# Replacements in a nanobody directed at a PIN domain nuclease

The target, a PIN domain nuclease from Alphaproteobacteria: MAYLLDTNAILFGLIMPDKIKPSIRALIRDPANRVCASVASIYEINFKVALGKLWLPVDFDITAHLVQADTELLSINPFHAAAASRLPLINRDPWDRLIAAQALNERLTLISSDKAIQALGVKTLW

The starting nanobody: DVQLQASGGGSVQAGGSLRLSCVASQNGILSYRAGWYRQVPGSQRERVALIHNDRIVYAGSVEGRFTISRDNAKNSIYLQMNNLKPEDSAVYYCRATRGAVYWGQGTQVTVSS

The predicted pose of the binder on its target:
């Protein structure tokens, strides 16, 4: 099975794993599964830290932790960017829209508890 | 149909060395994200070494002793295992991700004390 983590699922998995249901943690940790994270989430996390809206330990390297957790990092390509503009406007968060577009284009199940992302018509699991 | 073929396993005494090879049946399969996993009976497969683009990661238990490498011209990745210990005994699998997940058949490594 193939999964894409939304930004909150990344943060929970790295610093608050008890916020993720045990069955979902098992899916993320199973080496038979493909587990991905978008570079959009890396940007969003690092930018929120720079703005003081998110606190992480000093010198916390998100990318290194994701690679060490066997999480595949997905680049954003032009088709992802264009497809994000065509999603329903019920969710206007640019990061959520990019991540949802990537999940649809790459046929990934999005790991997300965000109901606003579910409204974008992407397959979700939480 | 993509196939990964792992080879190079065998029996060695502790302190010995082995080199594992994994060959892909199609070009490009090992050139993005590829690595080695191992499994002992009754346990989950654990990642031993990974190449993802230009980044290499090792499990802490093998760092300094094992070296992963890639040769795109031969559609191959390798695992050089030095200073082997009995706890390194396992079935070793190669894995690649490029659109989908591909697994090789395992190759047995047995390290006797």
């Amino acid at each position: 099975m193939a999964y894409l983590l939304d930004t909150n699922a990344i943060l929970f998995g790295l610093i608050m794993p008890d916020k993720i249901k045990p069955s979902i943690r098992a899916l993320i940790r199973d080496p038979a599964n493909r587990v991905c994270a978008s570079v959009a989430s890396i940007y969003e996390i690092n930018f929120k830290v720079a703005l003081g809206k998110l606190w992480l330990p000093v010198d916390f390297d998100i990318t290194a932790h994701l690679v060490q957790a066997d999480t595949e990092l997905l680049s954003i390509n032009p088709f992802h960017a264009a497809a994000a503009s065509r999603l329903p406007l019920i969710n206007r968060d640019p990061w959520d829209r990019l991540i949802a577009a990537q999940a649809l284009n790459e046929r990934l199940t999005l790991i997300s508890s965000d109901k606003a992302i579910q409204a974008l018509g992407v397959k979700t699991l939480w | 149909d993509v196939q990964l073929q792992a080879s190079g396993g065998g029996s060695v005494q502790a302190g010995g060395s082995l080199r594992l090879s994994c060959v892909a049946s199609q070009n490009g399969i090992l050139s993005y994200r590829a690595g080695w996993y191992r499994q002992v009976p009754g346990s989950q497969r654990e990642r031993v070494a990974l190449i993802h683009n230009d980044r290499i990661v090792y499990a802490g238990s093998v760092e300094g002793r094992f070296t992963i490498s890639r040769d795109n011209a031969k559609n191959s990745i390798y695992l050089q295992m030095n200073n082997l210990k009995p706890e390194d005994s396992a079935v070793y699998y190669c894995r690649a991700t490029r659109g989908a997940v591909y697994w090789g058949q395992g190759t047995q490594v047995t390290v006797s004390s």

The target site spans helix residues T63, A64, V67 and Q68, strand residues R34, E72 and L73, and loop residues P31, A32, N33, D61, D70 and T71. Numbering is sequential along each chain, with no antibody scheme applied. All structures and outcomes here are computed, and none has experimental confirmation.

## T97→V

Q: What does T97→V do in CDR3 of the starting nanobody?

A: The candidate ranks worse, so the start remains the best design so far. Valine swaps threonine's hydroxyl for a methyl, but neither design is placed reliably on the target, leaving no contacts to explain the difference.

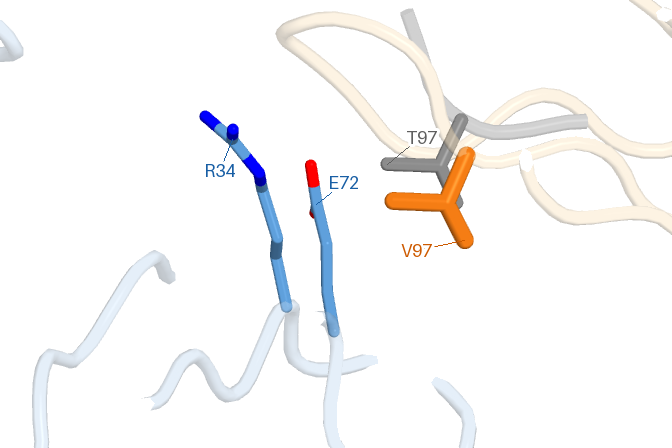
T97→V with target R34 and E72, showing the old side chain in gray, the new in orange and target residues in blue. Each close-up shows one of several predicted models, with close polar atoms joined by dashes; the description keeps to bonds found in a majority of the models.

## Y32→L

Q: How does Y32→L in CDR1 fare?

A: The predicted effect is positive, and this becomes the best design so far. The nanobody now has a defined position on the target. The smaller, nonpolar L32 makes no consistent contact, however, so any benefit may be indirect.

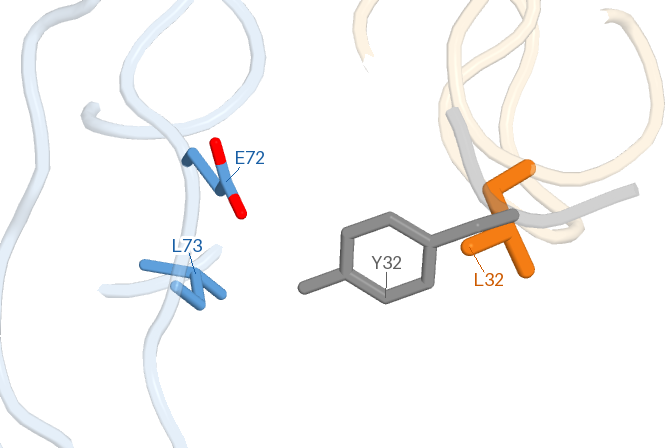
Y32→L with target E72 and L73.

## L32→Y, N53→L and T97→V

Q: What follows from combining L32→Y, N53→L in CDR2 and T97→V?

A: Predicted affinity is far lower, and the candidate is dropped. Previously, T97 lay against target R34, while L32 and N53 had no lasting contacts. The placement now becomes uncertain, and no single replacement can be blamed.

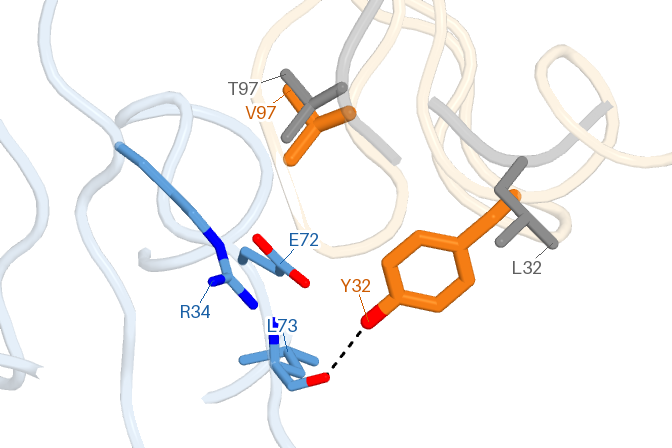
T97→V and L32→Y with target R34, E72 and L73.

## L50→Q and V57→W

Q: What about L50→Q and V57→W, both in CDR2?

A: The candidate ranks far worse and is set aside. L50 rested on target D70 and V57 on target Q68, but no reliable arrangement remains. Added polarity at 50 or bulk at 57 may disturb that fit.

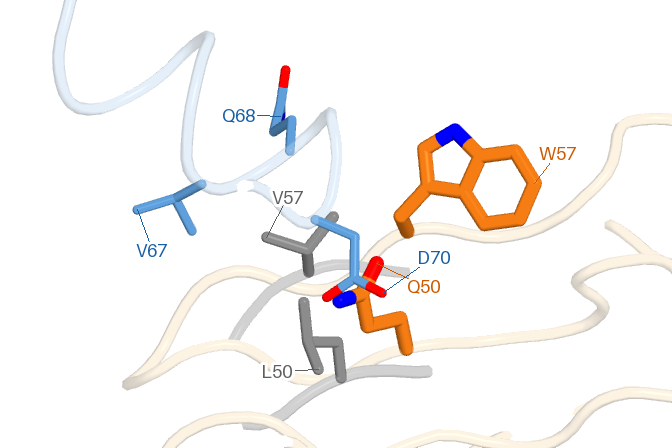
L50→Q and V57→W with target V67, Q68 and D70.

## R55→Y

Q: How does R55→Y in CDR2 affect the model?

A: The modelled interaction gets weaker, so R55 stays. The arginine formed a salt bridge with target D61 and lay along target A64 and V67. Neutral tyrosine cannot form that bridge, which may explain why this candidate has no clear placement.

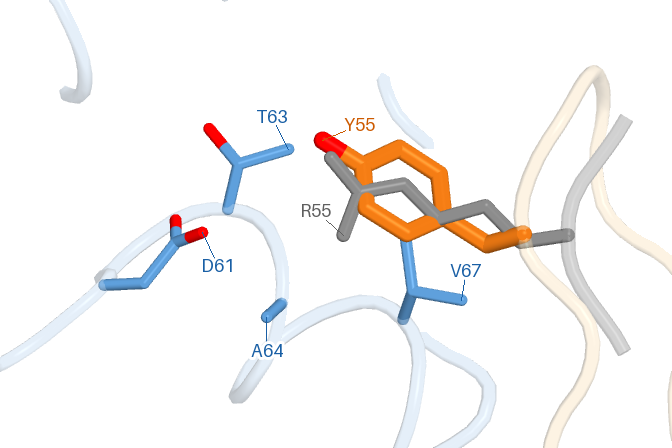
R55→Y with target D61, T63, A64 and V67.

## R33→F, R55→Y and T97→V

Q: What happens when R33→F in CDR1 accompanies R55→Y and T97→V?

A: The candidate is predicted to bind more tightly, and all three replacements enter the best design so far. R33 formed a salt bridge with target E72, whereas the F33 ring lies across target D70, T71 and E72. Y55 trades the arginine's contacts for target T63, and V97 still meets target R34. Target D70 switches partners, from binder L50 and R95 to framework Y37 and R47, the latter taking over R95's salt bridge.

R55→Y and T97→V each ranked worse alone in earlier candidates, which points toward F33, although its effect is not isolated.

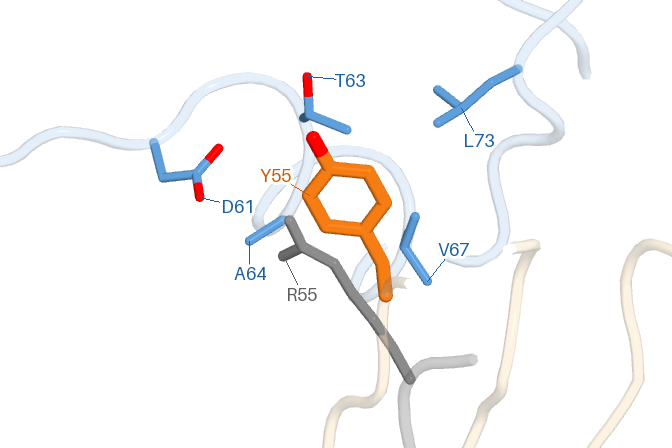
R55→Y with target D61, T63, A64, V67 and L73.

## F33→W, Y55→V and V101→M

Q: How do F33→W, Y55→V and, in CDR3, V101→M fare together?

A: The predicted effect is strongly negative, and none is kept. F33 covered target D70 to E72, Y55 touched target T63, and V101 met target R34. Resizing all three side chains may spoil the fit, as the model no longer settles on an arrangement.

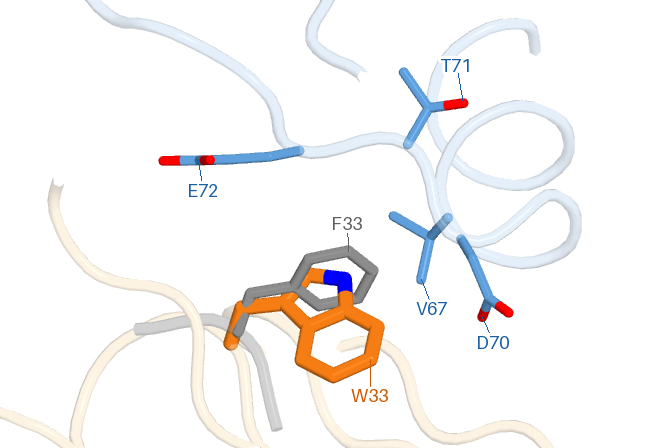
F33→W with target V67, D70, T71 and E72.

## F33→Y

Q: What does the added hydroxyl of F33→Y do?

A: Predicted affinity is lower, so F33 stays. Y33 hydrogen bonds to the backbone of target D70 and still touches target E72, but loses target T71. Binder Y55 gains target A64 and V67, while binder Y37 loses its hydrogen bond and packing with target D70, and L50 leaves target V67. The new bond apparently does not repay the disruption around it.

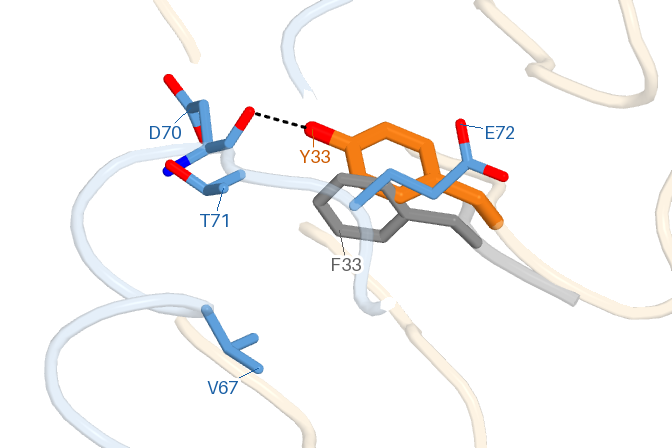
F33→Y with target V67, D70, T71 and E72.

## R95→W and V101→G

Q: What comes of R95→W and V101→G in CDR3?

A: The modelled interaction gets much weaker, and both are discarded. R95 hydrogen bonded to the backbone of target P31 and N33, and V101 leaned on target R34. Tryptophan lacks arginine's flexible reach and glycine has no side chain, so either could account for the now uncertain placement.

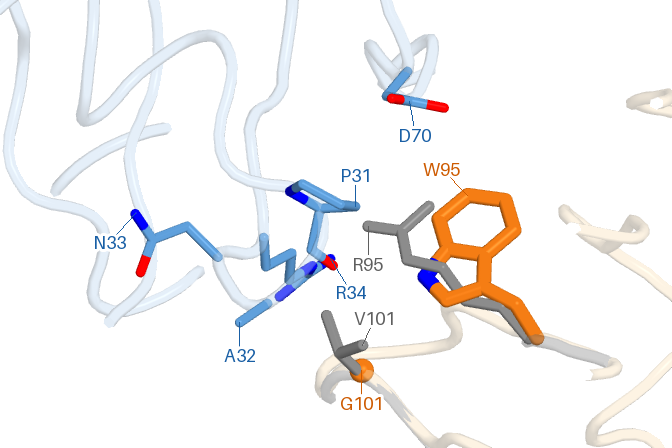
R95→W and V101→G, laid onto the earlier design's pose, with target P31, A32, N33, R34 and D70.

## F33→L and A100→G

Q: What is the effect of F33→L with A100→G in CDR3?

A: This candidate ranks far worse and is not retained. L33 keeps only target E72 of the ring's partners. Position 100 grazes target R34 either way, but binder G99 loses its backbone hydrogen bond to it. New contacts, including a salt bridge from binder R95 to target D70, apparently cannot compensate. Reduced coverage or a looser CDR3 could be responsible.

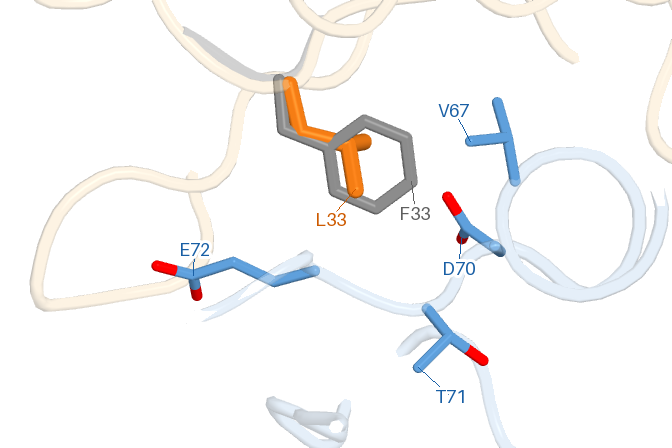
F33→L with target V67, D70, T71 and E72.

## L32→I, F33→K and Y55→S

Q: Where do L32→I, F33→K and Y55→S lead?

A: The candidate is predicted to bind much more weakly, and the best design so far stands. L32 only brushed target E72, but the rings of F33 and Y55 both rested on the target. Lysine might seem suited to the acidic target D70 and E72, yet with both rings gone no dependable placement emerges.

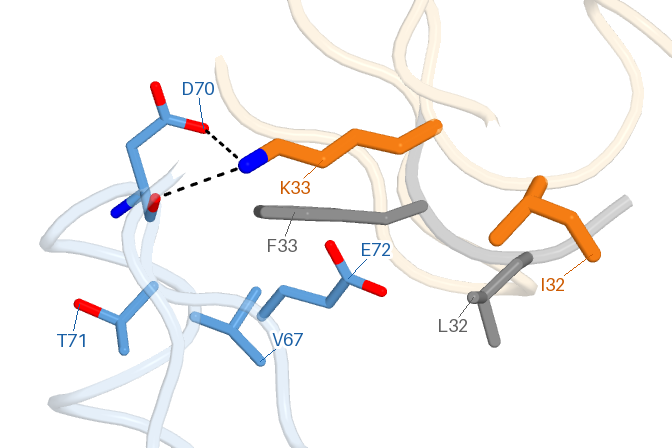
F33→K and L32→I with target V67, D70, T71 and E72.

## L32→Y and D54→S

Q: How does L32→Y fare alongside D54→S in CDR2?

A: Predicted affinity is far higher, and both join the best design so far. Where leucine brushed target E72, Y32 lies against it and hydrogen bonds to both it and the backbone of target L73. Binder Y55 gains target A64 and V67, while Y37 loses packing with target D70 and L50 with target Q68.

Position 54 makes no consistent contact before or after, though removing its negative charge may help near an acidic surface. The two effects cannot be separated. Since leucine earlier outranked tyrosine at 32, the ring's value probably depends on its neighbours.

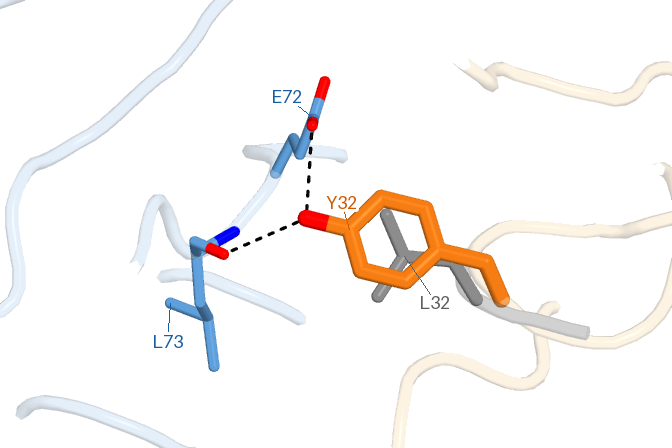
L32→Y with target E72 and L73.

## R95→H and V101→I

Q: What do R95→H and V101→I do?

A: The predicted effect is strongly negative, so neither is carried forward. The model can no longer place the nanobody reliably. Histidine may be too short for R95's bonds to the backbone of target P31 and N33, or isoleucine may crowd target R34 where valine fitted.

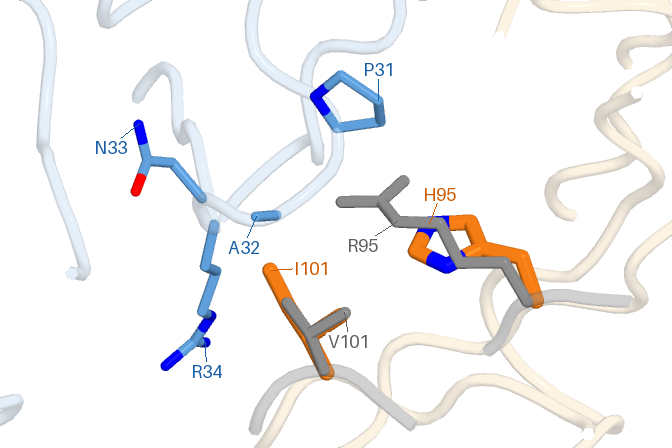
V101→I and R95→H, laid onto the earlier design's pose, with target P31, A32, N33 and R34.

## F33→N and S54→D

Q: What results from F33→N with S54→D?

A: The candidate ranks far worse and is dropped, with no well-defined complex. Small, polar asparagine probably cannot cover target D70 to E72 as the ring did. S54 had no regular target partner, but restoring the negative charge there may also contribute.

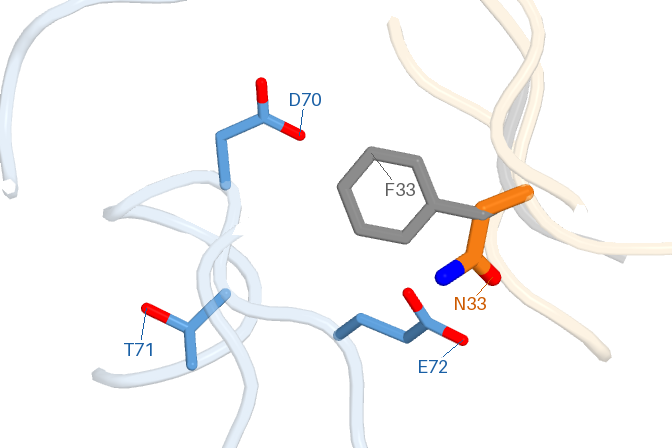
F33→N with target D70, T71 and E72.

## L50→H, N53→W and Y55→T

Q: How does CDR2 respond to L50→H, N53→W and Y55→T?

A: The modelled interaction gets much weaker, and all three are rejected. H50 keeps leucine's contact with target V67 and adds hydrogen bonds to its backbone and to target D70. W53 rests on target L73, which asparagine only grazed. However, T55 loses target T63 and A64, keeping just V67, and binder R47 stops packing against target D70. These losses, or the cost of burying a polar histidine, may outweigh the gains.

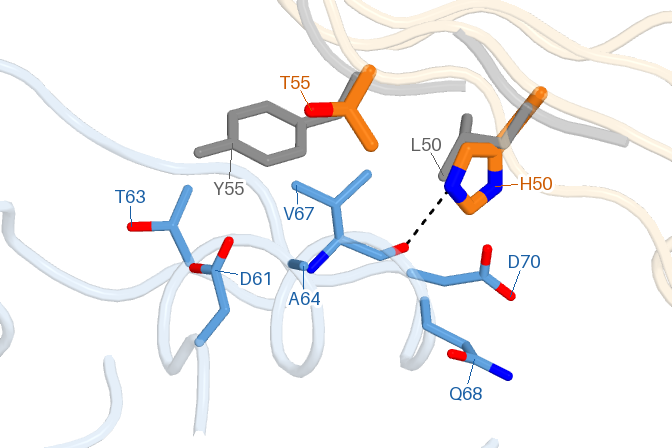
L50→H and Y55→T with target D61, T63, A64, V67, Q68 and D70.

## N53→P

Q: What does N53→P do on its own?

A: Predicted affinity is far lower, so N53 stays. Its faint contact with target L73 hardly explains why the placement becomes uncertain. Proline restricts the backbone and removes an amide hydrogen, so it may distort the CDR2 turn.

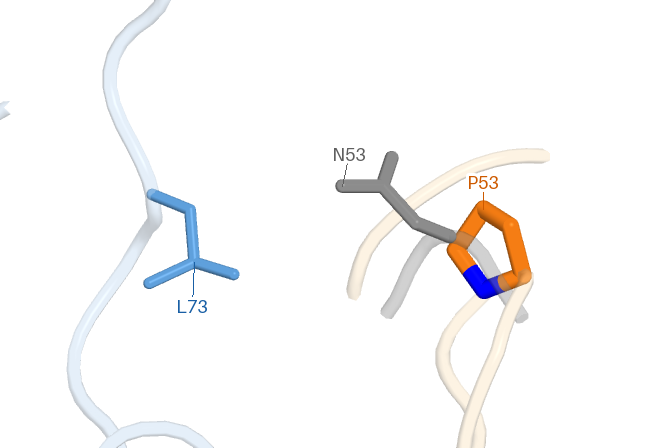
N53→P with target L73.

## L50→E

Q: What is the outcome of L50→E?

A: The candidate is predicted to bind much more weakly, and L50 is retained. Leucine sat against the nonpolar target V67. Glutamate would put a negative charge there, close to target D70, plausibly explaining the lack of a reliable complex.

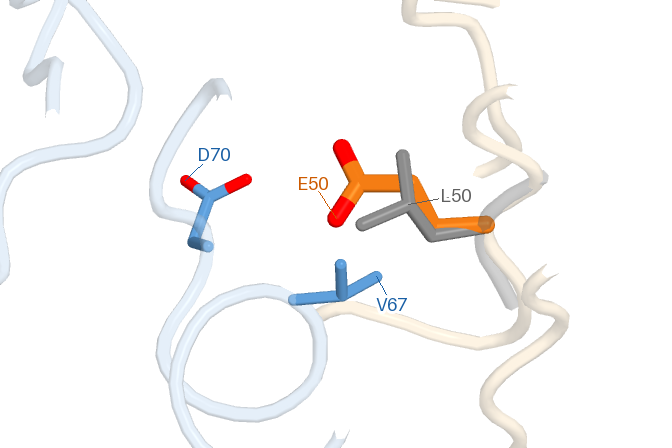
L50→E with target V67 and D70.

## The best design overall

The candidate made by L32→Y and D54→S ranks far better than the start and has a confidently predicted interface. Its net replacements are R33→F, D54→S, R55→Y and T97→V.

Its sequence: DVQLQASGGGSVQAGGSLRLSCVASQNGILSYFAGWYRQVPGSQRERVALIHNSYIVYAGSVEGRFTISRDNAKNSIYLQMNNLKPEDSAVYYCRAVRGAVYWGQGTQVTVSS

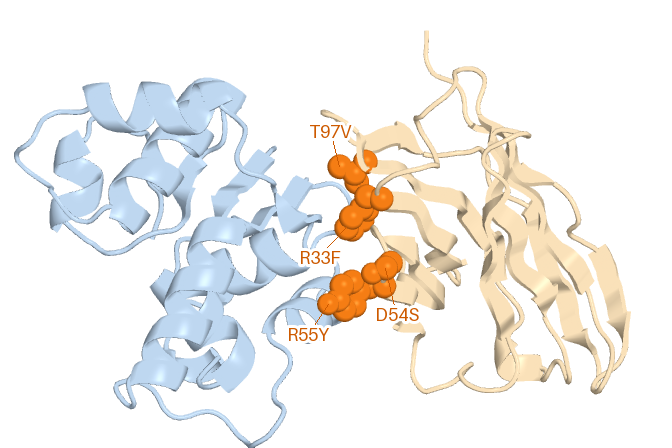
The whole final complex, with the target pale blue, the binder pale orange and side chains that differ from the start as orange spheres.

## What this target wants

The predictions favor aromatic rings along the target's D70 to L73 stretch: binder F33 for packing and, in this setting, Y32 and H52 for packing with hydrogen bonds. Against the target helix, they favor nonpolar L50 and V57 with a broad Y55 ring.

Arginines supply polar anchors, with binder R47 pairing with target D70 and R95 bonding to the backbone of target P31 and N33. Framework Y37 and W103 rest on target P31, while binder V97, V101 and the G99 backbone meet target R34.

The clearest things to avoid, each tested alone, are tyrosine at binder position 33, glutamate at 50 and proline at 53. Replacing R95 or V101, or shrinking Y55, also ranks poorly, though only tested in combinations. Extra hydrogen bonds are not favored when they displace existing packing.